# A minibinder against the ISPg2 transposase

The target is the ISPg2 transposase of Capnocytophaga, or possibly one domain of it. Its binding site is a mostly helical surface with aromatic and aliphatic side chains bordered by polar ones. The binder has 66 residues in three helices.

Target sequence: MSAEIWNAIAVVKDPRVQGRIDYPLGLILLVSLYATISGCDDWEQIEDYANIHSEDLRNLYTKLSGKELKVSRMPTHDTFNHVFQVIDPKEFLEVYKKFIISTRCAF

Starting binder: QKSDVELLKDLILREQGAEGLSEDEKYKVYQIVFQKAGKQLFAMAGNYKAAKEFSREAEEFLKEIN

Folding the sequences together gives this model.
Amino acid sequence: MSAEIWNAIAVVKDPRVQGRIDYPLGLILLVSLYATISGCDDWEQIEDYANIHSEDLRNLYTKLSGKELKVSRMPTHDTFNHVFQVIDPKEFLEVYKKFIISTRCAF
Amino acid sequence: QKSDVELLKDLILREQGAEGLSEDEKYKVYQIVFQKAGKQLFAMAGNYKAAKEFSREAEEFLKEIN
């Protein structure tokens, strides 16, 4: 399960300029998805969600990725917004497909 | 105790008021919630082309598996 989710997220290429990346793409995608399904309706609400749930989200990221986050703060709303302006929707569709299929057994 | 997937399932079903549905209907609610979340994320970024492409392809996928 955890490896399946991480493998799906890892398919998405990060097109951002390498020298400006403070937050890994996997974290951005996880936080965005969890916040949106929890009812957040805009990037400022998603930023607030990330800050309120920061410890849990950092722990989830580490559990899924095997990596520790190096930065102490969660991303700002502009970071989330930019990622969804630039990532490939076809690659994100593969995340969706794998997530749906891999979780069927919970039903 | 509960896996990450089971916790996410519980969150979604509670937020949608769908706890009383059959397991098949719960899975369909789960599918739709994630589809709408993906579409909404692109739309909030103003990436309307990606939002439409993702939503259309996700709908096609859901028809194939249901």

All structures and outcomes here come from a predictive model, and real binding may differ. Each mutant is made from, and compared with, the best design so far, called the incumbent. Changes always refer to binder residues.

## Val5Ile + Ala50Arg + Glu53Pro

This mutant is predicted to bind far worse. Ile5 extends to target Ala106 and Phe107, and Arg50 hydrogen-bonds to the backbone of target Gln85 and Ile87. Pro53, however, gives up the salt bridge to target Lys90, and the pose shifts. Proline may distort helix 3, though its effect is not isolated.

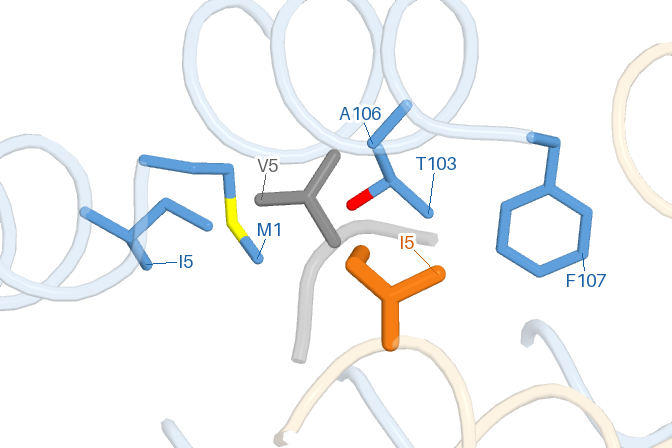
Val5Ile near target Met1, Thr103, Ala106 and Phe107, with the old side chain gray, the new one orange and target residues blue. Throughout, dashed lines are the polar contacts of just the one model drawn; the discussion ignores those that don't recur across predictions.

## Tyr27Leu + Tyr30Gln + Phe61Met

Predicted affinity decreases sharply. The original rings, on helices 2 and 3, all rest against target Ile100, and none of their replacements does. The hydrogen bonds from the tyrosines to the target's Ile100 backbone and Thr103 also disappear. Together, the changes probably leave this hydrophobic patch poorly covered.

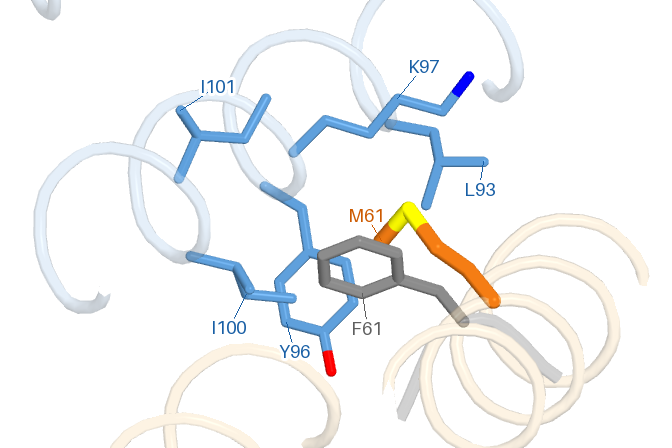
Phe61Met beside target Tyr96, Lys97, Ile100 and Ile101.

## Ala37Lys + Met44Tyr + Asn47Tyr

The mutant comes out far behind in the prediction, with no reliable placement on the target. In the incumbent, Ala37 touches target Thr36, Met44 lies along target Asp41 to Trp43, and Asn47 hydrogen-bonds to the backbone of target Phe84 and Gln85. Bulkier residues may not fit here, but there are no dependable new contacts to confirm it.

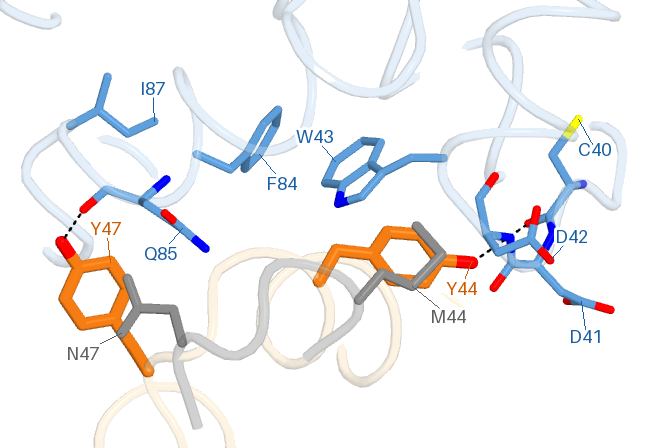
Met44Tyr and Asn47Tyr with target Asp41, Asp42, Trp43, Phe84 and Gln85.

## Glu15Lys + Phe54Met + Ala58Ser

This combination ranks lower in predicted binding. Lys15, like the glutamate, only grazes the target. Met54 still meets target Phe92, Leu93 and Tyr96, and Ser58 still meets Tyr96, although binder Leu62 loses touch with that ring. The largely preserved contacts offer no clear explanation.

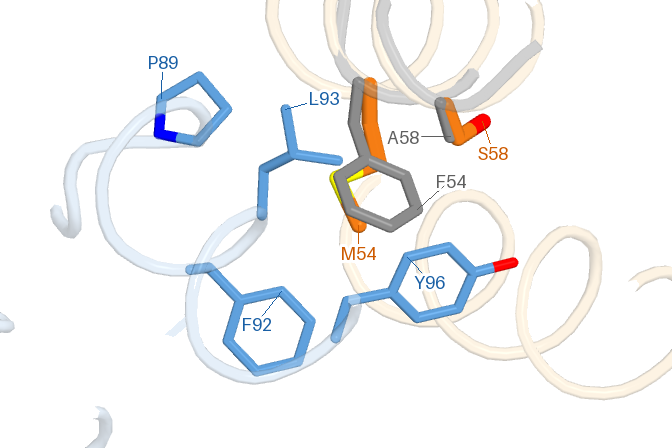
Phe54Met and Ala58Ser against target Phe92, Leu93 and Tyr96.

## Ile12Asp + Tyr30Leu + Leu62Gly

These changes are computed to be unfavorable. Asp12 abandons target Ile37, and Gly62 abandons target Tyr96. Leu30 picks up target Met1 but loses Phe99, Ile100 and the hydrogen bond to Thr103. Reduced hydrophobic burial across all three helices is a plausible cause.

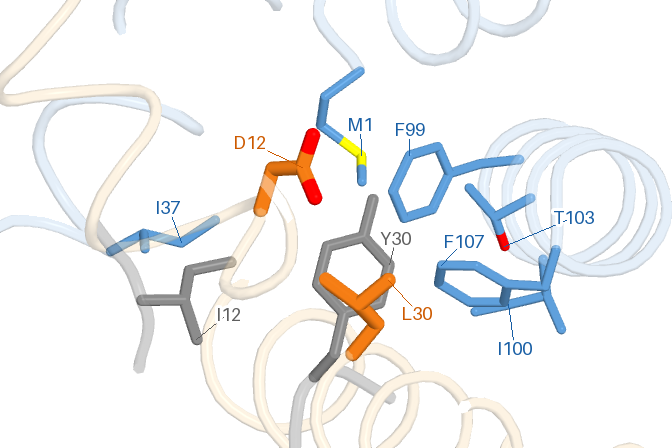
Tyr30Leu and Ile12Asp with target Ile37, Phe99, Ile100 and Thr103.

## Tyr27Trp + Phe34Ile + Ala58Gln

The mutant is predicted to bind worse. Trp27 keeps only target Phe107, losing the hydrogen bond to the Ile100 backbone. Ile34 gives up the phenylalanine's packing against target Tyr96 and Phe99, while reaching Ile100. Both Gln58 and the backbone of Ile34 hydrogen-bond to target Tyr96, apparently without making up the loss.

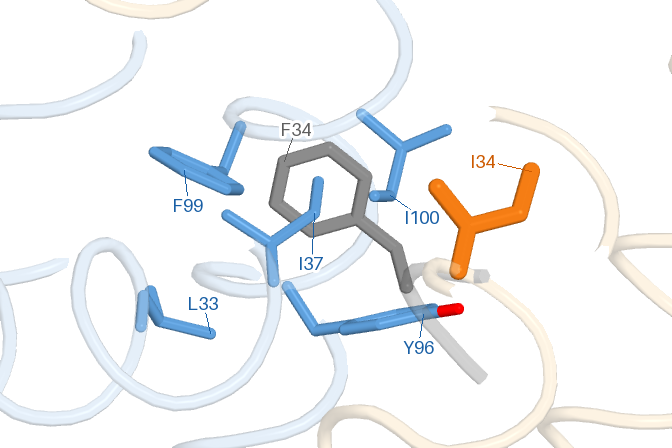
Phe34Ile among target Ile37, Tyr96, Phe99 and Ile100.

## Glu57Tyr

Predicted affinity is essentially unchanged, and the incumbent stays. Tyr57, on helix 3, keeps the glutamate's contact with target Leu93 and adds Lys90, while binder Glu53 loses its salt bridge to that lysine. Gain and loss may cancel, or both may matter little.

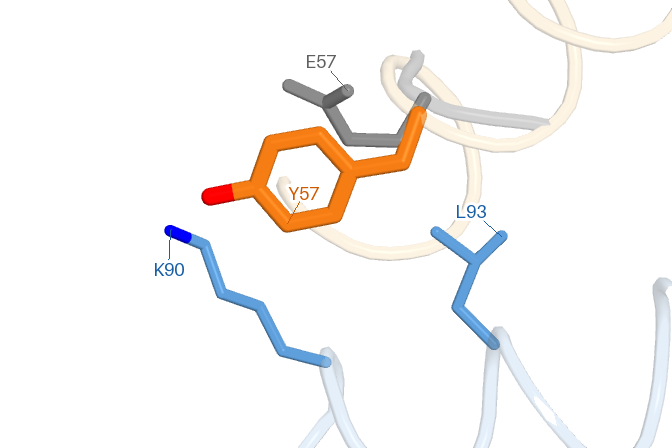
Glu57Tyr beside target Lys90 and Leu93.

## Leu8Tyr

This mutant comes out level in the prediction and is not kept. Leu8, on helix 1, touches target Tyr34, Ile37 and Phe99, whereas the tyrosine touches only Tyr34. The position seems to tolerate a ring despite the narrower contact.

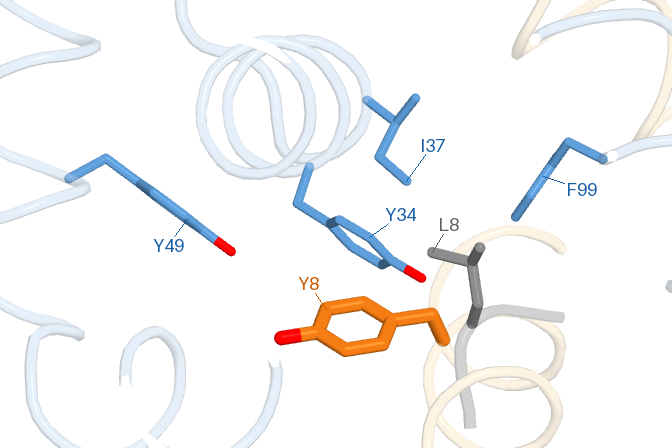
Leu8Tyr near target Tyr34, Ile37 and Phe99.

## Phe42Lys + Phe61Asn + Leu62Lys

Predicted affinity decreases steeply, and the model cannot settle on a pose. In the incumbent, Phe42 nestles among target Phe84, Ile87, Pro89 and Phe92, while Phe61 and Leu62 lie against target Tyr96. Polar replacements would be costly to bury on either patch, which probably explains the result.

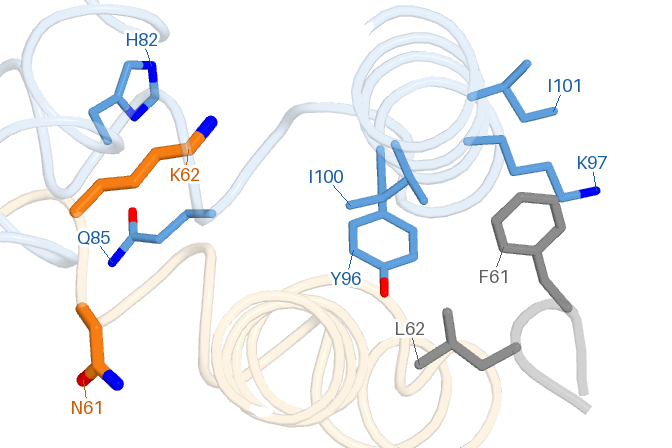
Phe61Asn and Leu62Lys, laid onto the earlier design's pose, near target Tyr96, Lys97 and Ile100.

## Phe61Lys

Alone, this change is computed to be strongly unfavorable. The phenylalanine on helix 3 covers target Tyr96, Lys97, Ile100 and Ile101. Lysine forfeits that packing and brings a positive charge close to target Lys97. Repulsion may contribute, but the mutants carrying neutral methionine or asparagine also fare badly, suggesting that the ring itself matters.

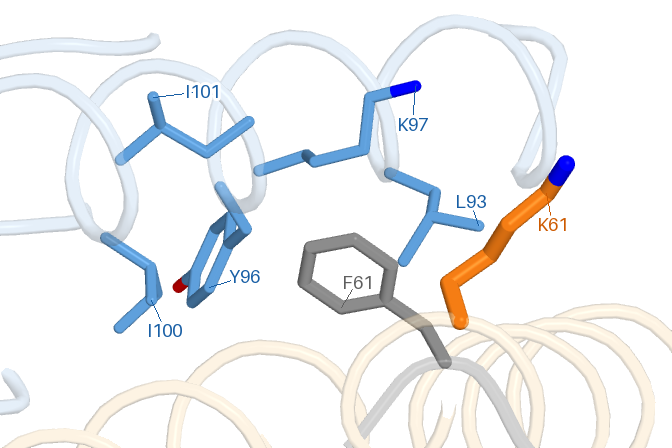
Phe61Lys facing target Tyr96, Lys97, Ile100 and Ile101.

## Ala58Arg

The arginine mutant is predicted to bind worse. It keeps alanine's contact with target Tyr96 and adds a hydrogen bond, but elsewhere binder Tyr27 loses its bond to the target's Ile100 backbone. Together with the serine and glutamine mutants, this suggests that a small nonpolar residue sits best against Tyr96 here.

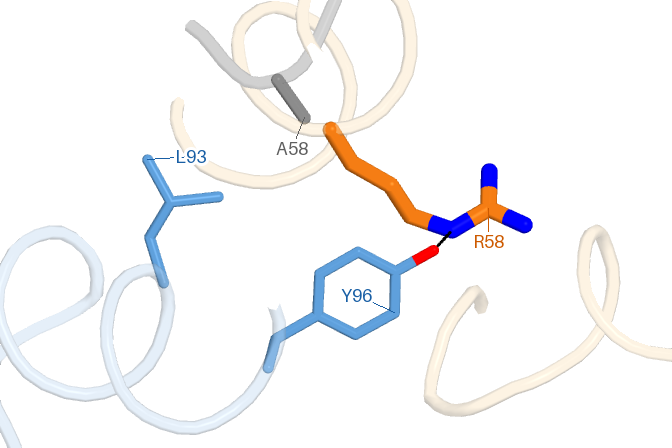
Ala58Arg next to target Leu93 and Tyr96.

## Asp4Pro + Gln31Met + Leu41Asn

The prediction shows no appreciable difference, so the incumbent remains. Pro4 trades a salt bridge to target Lys63 for packing on Leu60, Lys63 and Leu64. Met31 retains target Ile100 but loses a backbone hydrogen bond to Tyr96. Asn41 stays against target Trp43 and Phe84 and hydrogen-bonds to Thr36, which may offset its polarity.

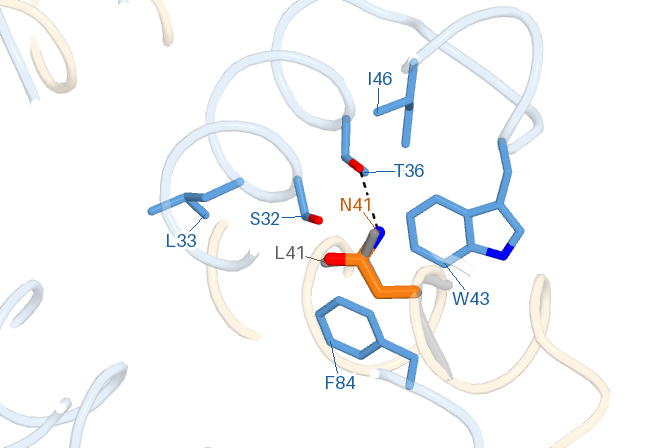
Leu41Asn among target Ser32, Thr36, Trp43 and Phe84.

## Tyr30Phe + Leu41Ser + Asn47Val

This mutant ranks far lower in predicted binding, and its pose shifts. Phe30 lacks the hydroxyl that bonded to target Thr103 and touches only Phe107. Ser41 leaves target Trp43 and Phe84 for Tyr96. Val47, in the loop after helix 2, cannot reproduce asparagine's hydrogen bonds to the target backbone. Any of these losses could contribute.

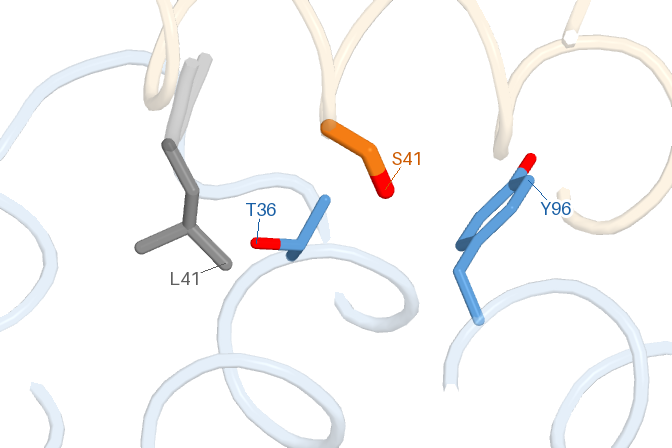
Leu41Ser with target Thr36 and Tyr96, the old binder laid onto the new pose.

## Ile65Leu

The change is computed to be neutral and is not retained. Both isomers merely brush target Ile100 from the end of helix 3, so their shape probably matters little.

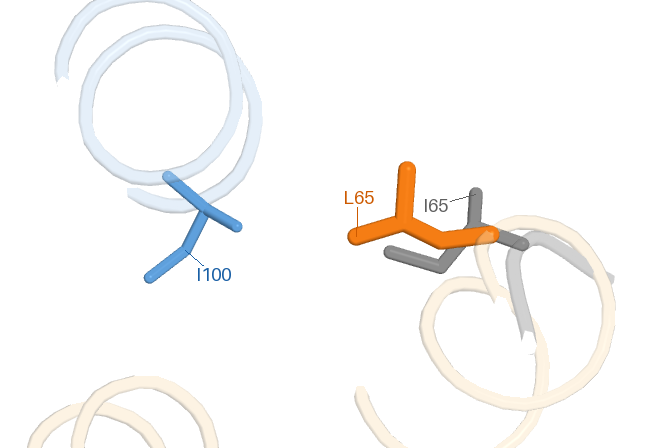
Ile65Leu near target Ile100.

## Gly38His

Predicted affinity decreases markedly. Gly38, on helix 2, lies just within reach of target Phe92. Histidine instead presses on target Tyr96, and binder Tyr30 loses its contact with target Phe99. The added ring likely crowds a place where the helix needs to approach closely.

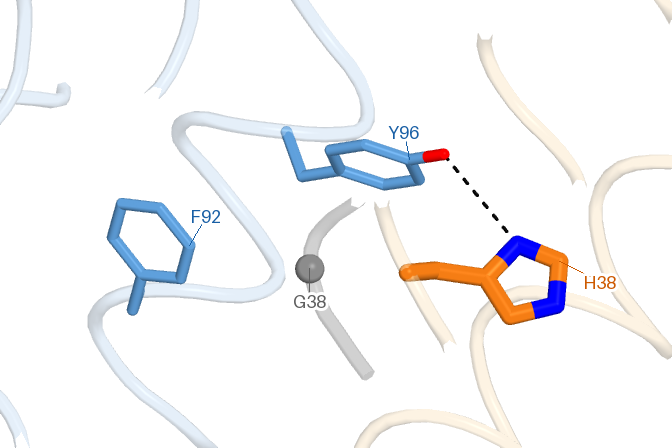
Gly38His beside target Phe92 and Tyr96.

## Ala45Asn

This mutant is predicted to bind far better and becomes the incumbent. Alanine, at the end of helix 2, rests on target Phe84 and Gln85. Asparagine keeps Gln85 and hydrogen-bonds to target Trp43 and the backbone of Asn81, so its amide appears well matched to this spot. Helix 1 also rearranges its contacts, with binder Ser3 and Asp4 engaging the target's N-terminus, and that may account for some of the gain.

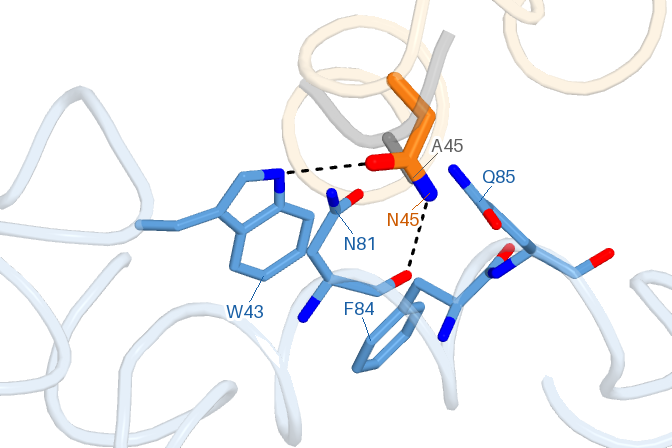
Ala45Asn with target Trp43, Asn81, Phe84 and Gln85.

## Gln16Asn + Gln35Lys + Asn45Ala

The mutant comes out ahead in the prediction and replaces the incumbent. Position 16 has no lasting target contact before or after, and Lys35 lies on target Tyr96 as the glutamine did. Restoring Ala45 removes the asparagine's hydrogen bonds and recovers contact with target Phe84. Binder Asn47 bonds to the Phe84 backbone again, and binder Phe34 gains target Phe92. Asn45 is thus dispensable in this background, but the contacts do not reveal which change supplies the improvement.

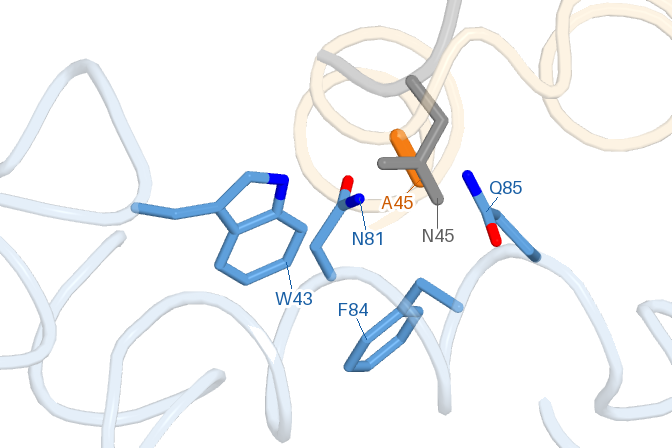
Asn45Ala with target Trp43, Asn81, Phe84 and Gln85.

## The resulting design

The last mutant is the best overall, with a confidently modelled interface and far better predicted binding than the starting binder. Since position 45 has reverted, it carries only Gln16Asn + Gln35Lys.

Final binder: QKSDVELLKDLILRENGAEGLSEDEKYKVYQIVFKKAGKQLFAMAGNYKAAKEFSREAEEFLKEIN

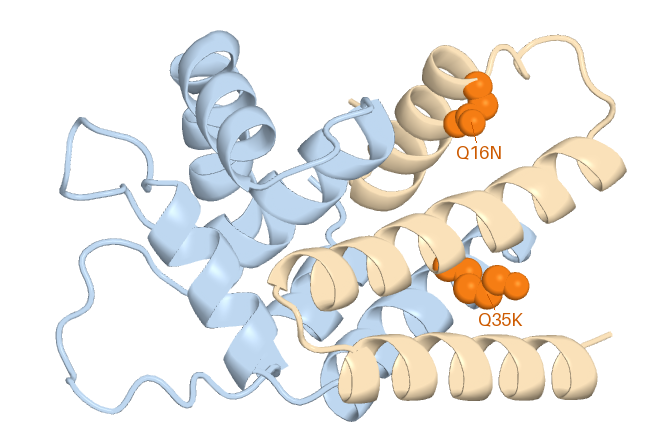
The final complex, with the target pale blue, the binder pale orange and side chains that differ from the start as orange spheres.

## What the target wants from a binder

The predictions favor broad aromatic coverage of the target surface from Phe84 to Thr103. The clearest case is binder Phe61, against target Tyr96, Ile100 and Ile101. Mutants with several changes also support keeping binder Tyr27, Tyr30, Phe34, Phe42 and Phe54, along with aliphatic Ile12 and Leu62.

Near target Phe92 and Tyr96, the predictions favor small binder residues, Gly38 and Ala58. Around target Trp43 and Phe84, binder position 41 accepts leucine or, alongside other changes, asparagine. Position 45 takes alanine or asparagine depending on the background, and Asn47 appears useful for its bonds to the target backbone. Binder Asn16 and Lys35 belong to the best design, though neither is tested alone, and positions 8, 57 and 65 tolerate the changes tried.

The predictions argue against replacing the interface rings with polar or charged residues, adding bulk at binder positions 38 and 58 and, less certainly, placing proline within helix 3.